The target is an alphaproteobacterial protein containing a type IV restriction endonuclease Mrr domain. Its binding site is formed by two neighbouring loops and the helical segments around them, and the binder is a nanobody of 118 residues. Every structure and every effect on binding described here comes from computation, and none has been measured in an experiment.

Target sequence: MSGFGSGFGPGFGPGFQRGDEAPPALLLQSLVTAGSHVSEGARIVAVTVPWLAIVGEIARDPDFLFHFAEAPRKFEEFIAGAYEEAGYEVVLTPQSGDRGRDVIASKDGFGSVRILDQVKAYSPGRLVGHDELRAMLGVLAGDQNASKAVITTTSAFRPGVLTSPEFTKFMPYRMELKDGPALLTWLAELRKPKAPQ

Starting nanobody sequence: DVQLVESGGGLVQPGGSLRLSCVASGFTFSNYWMGWVRQAPGKGLEWVSEIDSSGSTYYADSVKGRFAISRDNAKNTLYLQMNRLKPEDTAVYYCARGELFSGRFSYAGQGTQVTVSS

Structure prediction before any mutation:
């Protein structure tokens, strides 16, 4: 996969289908295994076989990401699974009343962190813009223990948000934006054998 | 391919109005965010406006309140209504198609000249 400028090649142009199709069968299954329930939601303890299959589908055909627009809760589960695979303690917040935090990922111990991820499963050509980033800064400000806010989308961010001083002053350490290519890069890194500690 | 054909430019006096059109072909227009960029004589490209597939619109500060971007997905056409034109708006205006997974434009048309002069 070369260059993000032309996207993931010509497969994202004419012929893309979405909207009135049922989600693929993989999206009807649980993508994560929940353990104990905590005050902020369900503790995620493992990914499932469907989760692994979806990683494979996205690698083969990035257009799969757009199917999440019809099952946005499944994209939240998917991202929670990615954090679990990355070694975080993960809480998946309830579908309603989540106060703009879909996934909470933390690590205790030396250099402990608390990441708040807001997930946006958008249709093709719908962009994450200034209002979404401003809302997330408010969420970050309201959580005294949060280290970083992340917005993760199946789509893209408006050109202006990546260069606006309003947001760039928080990047990359307090705010991070994950579009489709960044997510694919992250998933590929998660599949590498870990180096010895 | 992808083709973007701009029209509607011309010579207009300050305070006047123009409506630019851009007819698109070779892709599923309704799935793409679209925009207008311009290039004044001797200057680099300047972003003017964009509209996403859900209809949300955005403008550069220099044109906000004077310009209105719109789209007609049934006609595969992007529009830019330009009101209260100023000499500073003189430029070649390009219709541009956005990428699905990035905030970059990947294609532009040949452009249409707008000249605001008394």
């Amino acid at each position: 996969m070369s260059g993000f400028g032309s996207g993931f090649g010509p497969g994202f142009g004419p012929g893309f289908q979405r909207g009135d199709e049922a989600p693929p069968a993989l999206l009807l299954q649980s993508l994560v295994t929940a353990g104990s329930h905590v005050s902020e939601g369900a503790r995620i303890v493992a990914v499932t076989v469907p989760w692994l299959a979806i990683v494979g589908e996205i690698a083969r055909d990035p257009d799969f990401l757009f199917h999440f627009a019809e099952a946005p809760r499944k994209f939240e589960e998917f991202i929670a699974g990615a954090y679990e695979e990355a070694g975080y303690e993960v809480v998946l917040t309830p579908q309603s009343g989540d106060r703009g935090r879909d996934v909470i990922a933390s690590k205790d111990g030396f250099g402990s962190v608390r990441i708040l991820d807001q997930v946006k499963a958008y249709s093709p050509g719908r962009l994450v813009g200034h209002d979404e980033l401003r809302a997330m800064l408010g969420v970050l400000a309201g959580d005294q223990n949060a280290s970083k806010a992340v917005i993760t989308t199946t789509s893209a961010f408006r050109p202006g948000v990546l260069t606006s001083p309003e947001f760039t002053k928080f990047m990359p350490y307090r705010m991070e934006l994950k579009d489709g290519p960044a997510l694919l890069t992250w998933l590929a890194e998660l599949r590498k054998p870990k180096a010895p500690q | 391919d992808v083709q973007l054909v701009e029209s509607g430019g011309g010579l207009v006096q300050p305070g006047g109005s123009l409506r630019l059109s851009c007819v698109a072909s070779g892709f599923t227009f309704s799935n793409y965010w679209m925009g207008w960029v311009r290039q004044a004589p001797g200057k680099g490209l300047e972003w003017v406006s964009e509209i996403d597939s859900s209809g949300s619109t955005y403008y550069a500060d220099s044109v906000k309140g004077r310009f209105a971007i719109s789209r007609d997905n049934a006609k595969n056409t992007l529009y830019l209504q330009m009101n209260r034109l100023k000499p500073e708006d003189t430029a070649v205006y390009y219709c541009a198609r956005g990428e699905l997974f990035s905030g970059r434009f990947s294609y532009a048309g040949q452009g249409t000249q707008v000249t605001v002069s008394s």

Residues are numbered sequentially along each chain, without an antibody numbering scheme. In the starting model, binder residues N31, D52, S53 and S54 lie along the target loop from P124 to L127, and all but S54 hydrogen-bond to its backbone. Binder W33 rests on target L127 and P159. Target R158, in the other loop, forms a salt bridge with binder E50 and lies against binder Y58. Binder L100 meets target F66, and binder F101 covers a helical patch of target L65, F66 and P181. Each candidate is made from the baseline, the best design so far, and compared with it.

The first candidate combines G26W and E50T, and the predicted effect is negative. Binder G26 has no stable contact to lose, whereas E50 pairs with target R158 and touches P159. Threonine is short and uncharged, so the missing salt bridge is a plausible cause, although the candidate cannot be placed reliably and the tryptophan may also contribute.

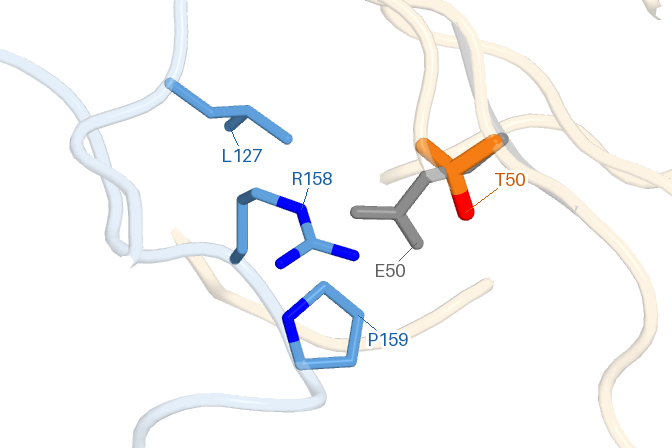
E50T is superimposed on the baseline pose near target L127, R158 and P159, with the old side chain in gray, the new one in orange and target residues in blue. Here and below, any dashes link polar atoms that lie close in one sampled model; only those that persist from model to model count as bonds in the text.

Together, T28F and D52Y are predicted to weaken binding greatly. Binder T28 only grazes target G13 to G15, but D52 fits against target R126 and L127 and hydrogen-bonds to the L127 backbone. A tyrosine ring is probably unable to reproduce that short-range bond, and no dependable binding pose emerges.

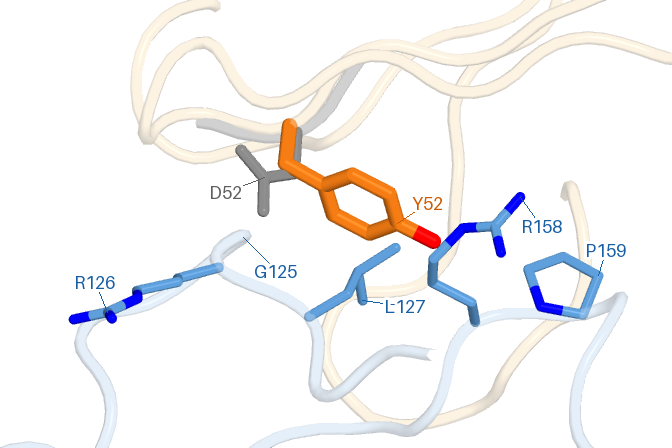
D52Y is overlaid on the baseline pose beside target R126, L127 and R158.

With W33L and G103Y, the modelled interface deteriorates sharply, leaving the binder's position uncertain. Leucine offers less surface than the indole that spans target L127 and P159. Tyrosine, meanwhile, adds bulk where binder G103 skims target A156, F157 and P159. Either lost packing or new crowding could be responsible.

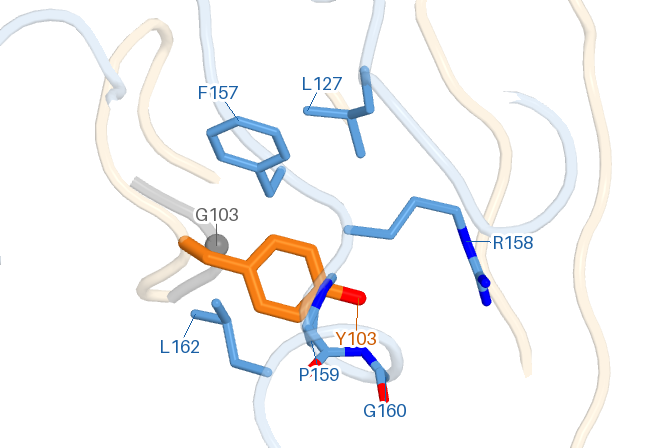
G103Y is shown on the baseline pose with target F157, R158, P159 and G160.

The pair D52G and G103D is predicted to destabilize the complex severely. Glycine removes the side chain that engages target R126 and L127, while aspartate at binder position 103 brings a charge close to the nonpolar target A156 and P159. Both could be costly, but there is no reliable pose in which to examine them.

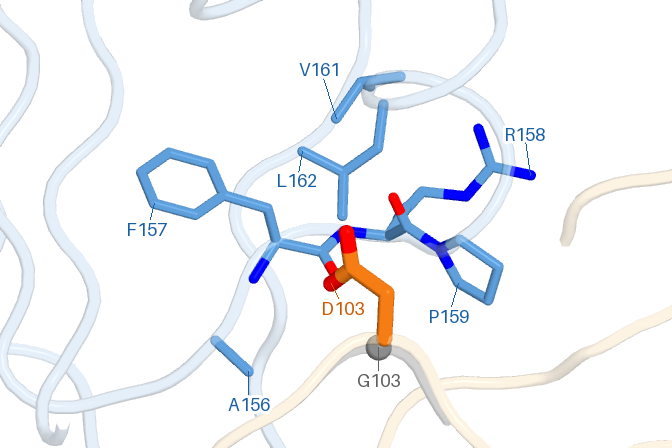
G103D is placed on the baseline pose near target A156, F157 and P159.

For F101H with T102S's reverse, S102T, the predicted effect is positive. Histidine keeps a ring against target F66 and P181, exchanges contact with L65 for P62, and adds hydrogen bonds to D63 and the T154 backbone. Binder T102 rests against target P181, whereas serine only brushed A156 and D179. The patch appears to suit a ring that can also satisfy its polar rim, though threonine's extra methyl group may share the credit. Both replacements enter the baseline.

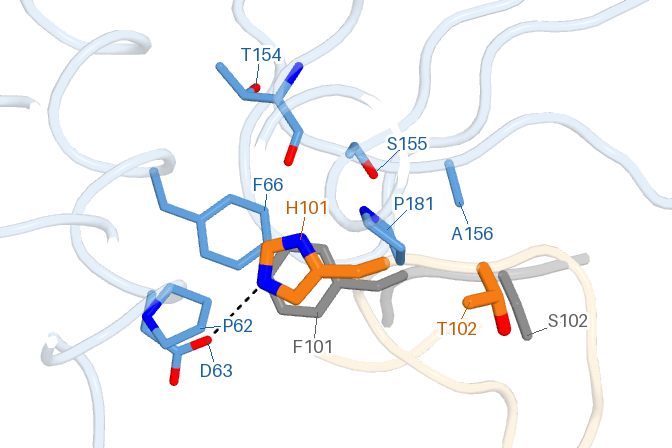
F101H and S102T are shown among target P62, D63, F66, T154 and P181.

A candidate carrying D52L and R104T is predicted to weaken binding substantially, and its placement is unresolved. Binder R104 has no persistent partner on the target. Leucine resembles aspartate in shape, but its side chain cannot hydrogen-bond to the backbone of target L127, which suggests that position 52 needs polarity as well as fit.

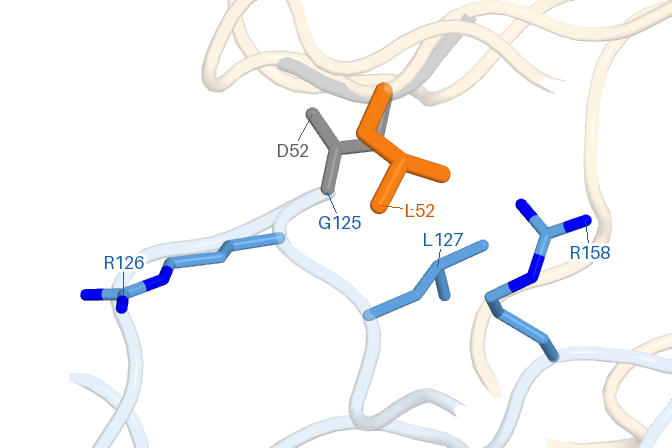
D52L is superimposed on the baseline pose beside target G125, R126, L127 and R158.

T102K and S106H have a strongly negative predicted effect. In the baseline, binder T102 sits against target P181, and binder S106 makes no lasting contact. A long, charged lysine may fit poorly in the space of a compact threonine, but without a trustworthy pose this remains conjecture.

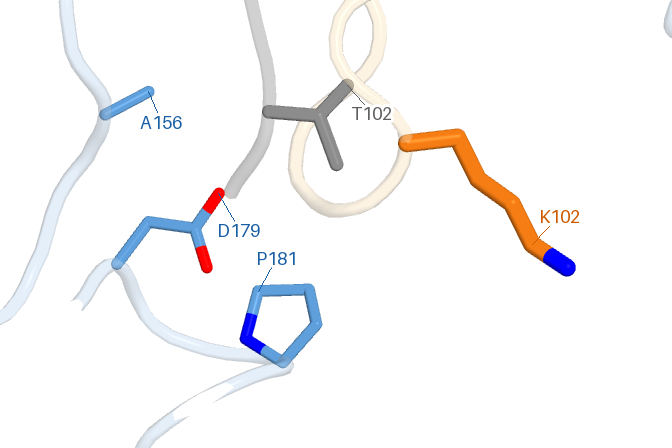
T102K is overlaid on the baseline pose near target A156, D179 and P181.

When W33E accompanies E50M, the modelled interface deteriorates severely and no convincing pose remains. Glutamate puts a charge in place of the aromatic surface covering target G125, L127 and P159, and methionine cannot form the salt bridge to target R158. An acid at binder position 33 does not seem to make up for these losses.

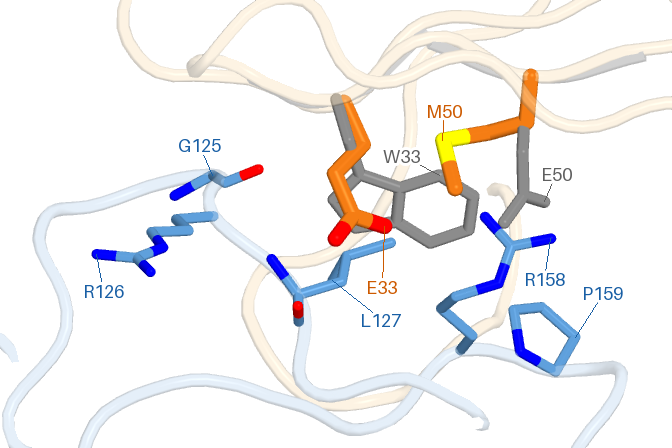
W33E and E50M are drawn on the baseline pose with target L127, R158 and P159.

The combination of S56G and Y58D is predicted to strengthen binding greatly. Binder S56 had no regular contact, but the backbone of G56 now hydrogen-bonds to target R158. Where binder Y58 leaned on that arginine, D58 makes only glancing contact with it and with target H130 and G160. Binder D52, itself unchanged, gains a salt bridge to R158. One reading is that removing the ring and adding negative charge lets the arginine settle between binder E50 and D52. Both replacements are carried into the new baseline.

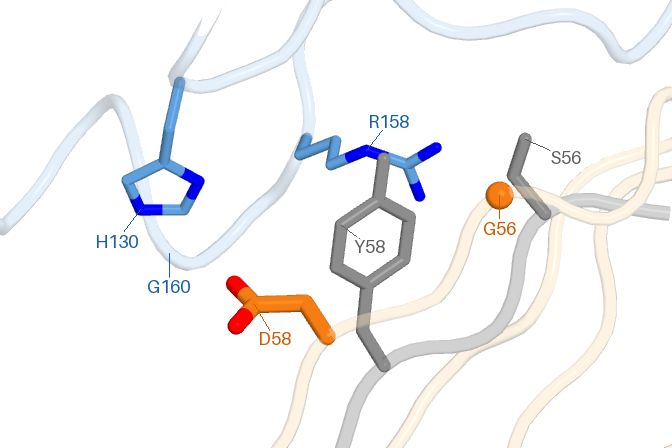
Y58D and S56G are shown with target H130, R158 and G160.

G56S with S106G leaves predicted binding essentially unchanged, and the baseline is retained. The restored serine keeps the backbone hydrogen bond to target R158 and adds one from its side chain, while binder position 106 has no sustained contact either way. Glycine at 56 therefore seems dispensable, which hints that Y58D mattered more in the preceding gain.

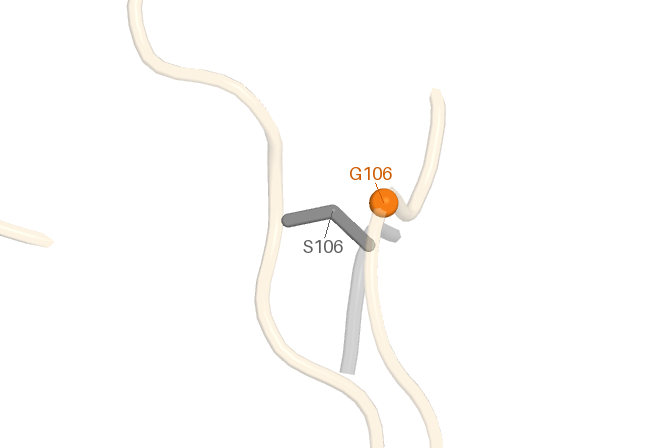
S106G is shown with no target residue close enough to be drawn.

E50M and S53V together are predicted to destabilize the complex. Methionine lies against target L127, R158 and P159 but forfeits the salt bridge. Valine retains the main-chain bond to target G125 and touches G125 and R126, yet lacks the hydroxyl that bonded to the backbone from P124 to R126. Binder T57 gains a backbone hydrogen bond to target R158, but binder N31 loses its bond to G125, and binder D52 and H101 lose their packing against L127 and P62, respectively. Nonpolar contact appears to be a poor substitute for these polar interactions.

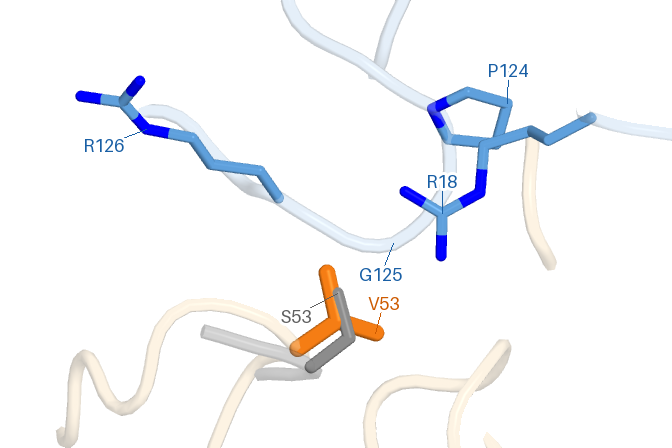
S53V is shown near target P124, G125 and R126, with the baseline binder superimposed on the candidate's pose.

The modelled interface deteriorates with G56S and H101W. Serine again adds a hydrogen bond to target R158. Tryptophan contacts target P62, D63, F66 and P181, but the bonds that histidine made to D63 and the T154 backbone disappear, as does the L65 contact. Since G56S was tolerated in another pairing, the larger ring is the likelier cause.

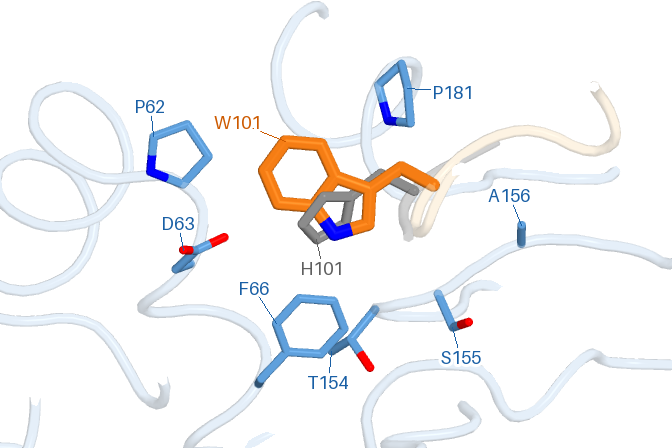
H101W is shown among target P62, D63, F66, T154 and P181.

For N31D and D52L, the predicted effect is strongly negative, and the binding mode becomes uncertain. Binder N31 touches target P124 and bonds to G125 through its backbone, which aspartate could in principle also do. Leucine at 52, however, can supply neither the hydrogen bond to target L127 nor the salt bridge to R158, making it the more probable source of the loss.

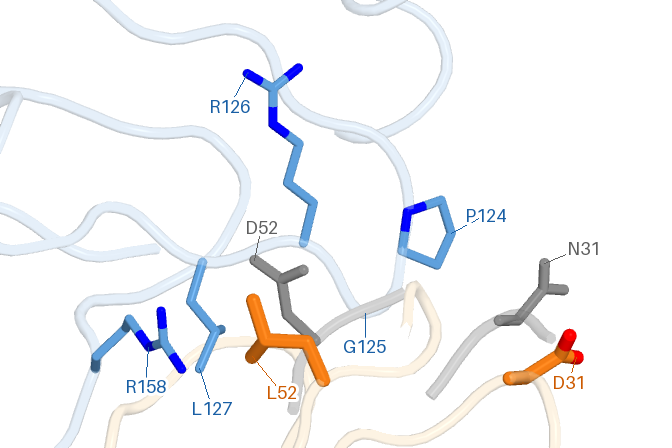
D52L and N31D are shown with target P124 to L127 and R158.

Pairing W33T with H101W is predicted to weaken binding markedly, with no well-defined pose. Threonine is probably too small to cover target G125, L127 and P159 as the indole does. That loss may compound the removal of the histidine that bonds to target D63 and T154.

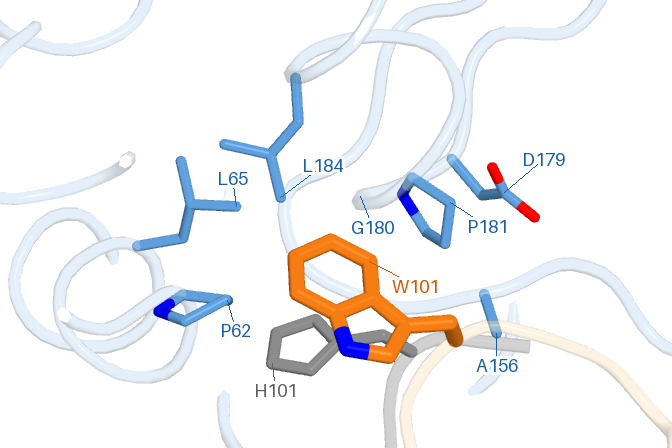
H101W is overlaid on the baseline pose near target P62, L65, A156 and P181.

W33F and G56S have a negative predicted effect, so the baseline stands. Phenylalanine preserves contact with target L127 but no longer reaches G125 or P159. Binder S56 bonds to target R158 through its side chain, replacing the backbone bond, and binder D58 now presses against the same arginine. The result suggests that the breadth of the indole matters beyond its aromatic character, although W33F is not tested alone.

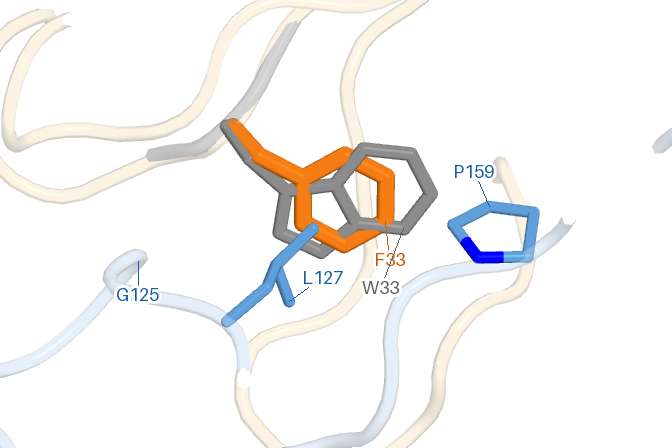
W33F is shown with target G125, L127 and P159, with the baseline binder superimposed on the candidate's pose.

The best design overall carries S56G, Y58D, F101H and S102T. Its interface is modelled with confidence, and its predicted binding is much stronger than that of the starting nanobody.

Final nanobody sequence: DVQLVESGGGLVQPGGSLRLSCVASGFTFSNYWMGWVRQAPGKGLEWVSEIDSSGGTDYADSVKGRFAISRDNAKNTLYLQMNRLKPEDTAVYYCARGELHTGRFSYAGQGTQVTVSS

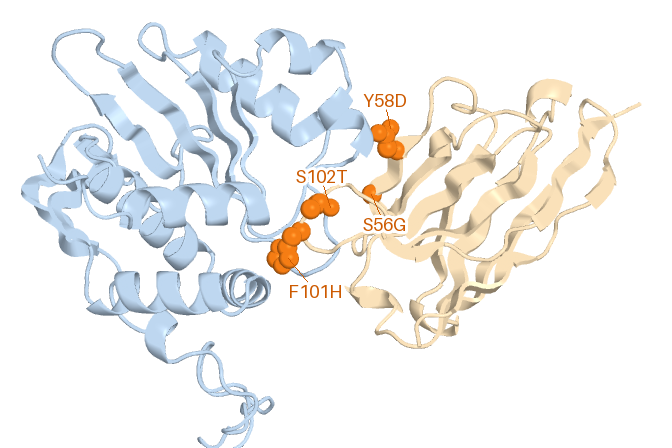
The final complex is shown with the target in pale blue, the binder in pale orange and the side chains that differ from the start as orange spheres.

Against this target, the predictions favor a binder with compact polar side chains facing the exposed backbone of the P124 to L127 loop, as binder D52 and S53 provide, and a broad aromatic residue, W33, spanning target G125, L127 and P159. Target R158 is best served by acids at binder positions 50 and 52, with glycine or serine at 56 and aspartate in preference to tyrosine at 58. At the helical patch, the favored arrangement is binder L100 against target F66, a hydrogen-bonding ring, H101, reaching target D63 and T154, and a compact T102 against target P181.

Because the replacements come in pairs, these individual preferences are inferences. Within that limit, the predictions argue against shrinking binder W33, removing the charge at 50 or 52, giving up the hydroxyl at 53, enlarging 101 to tryptophan, and introducing bulk or charge at 102 or 103.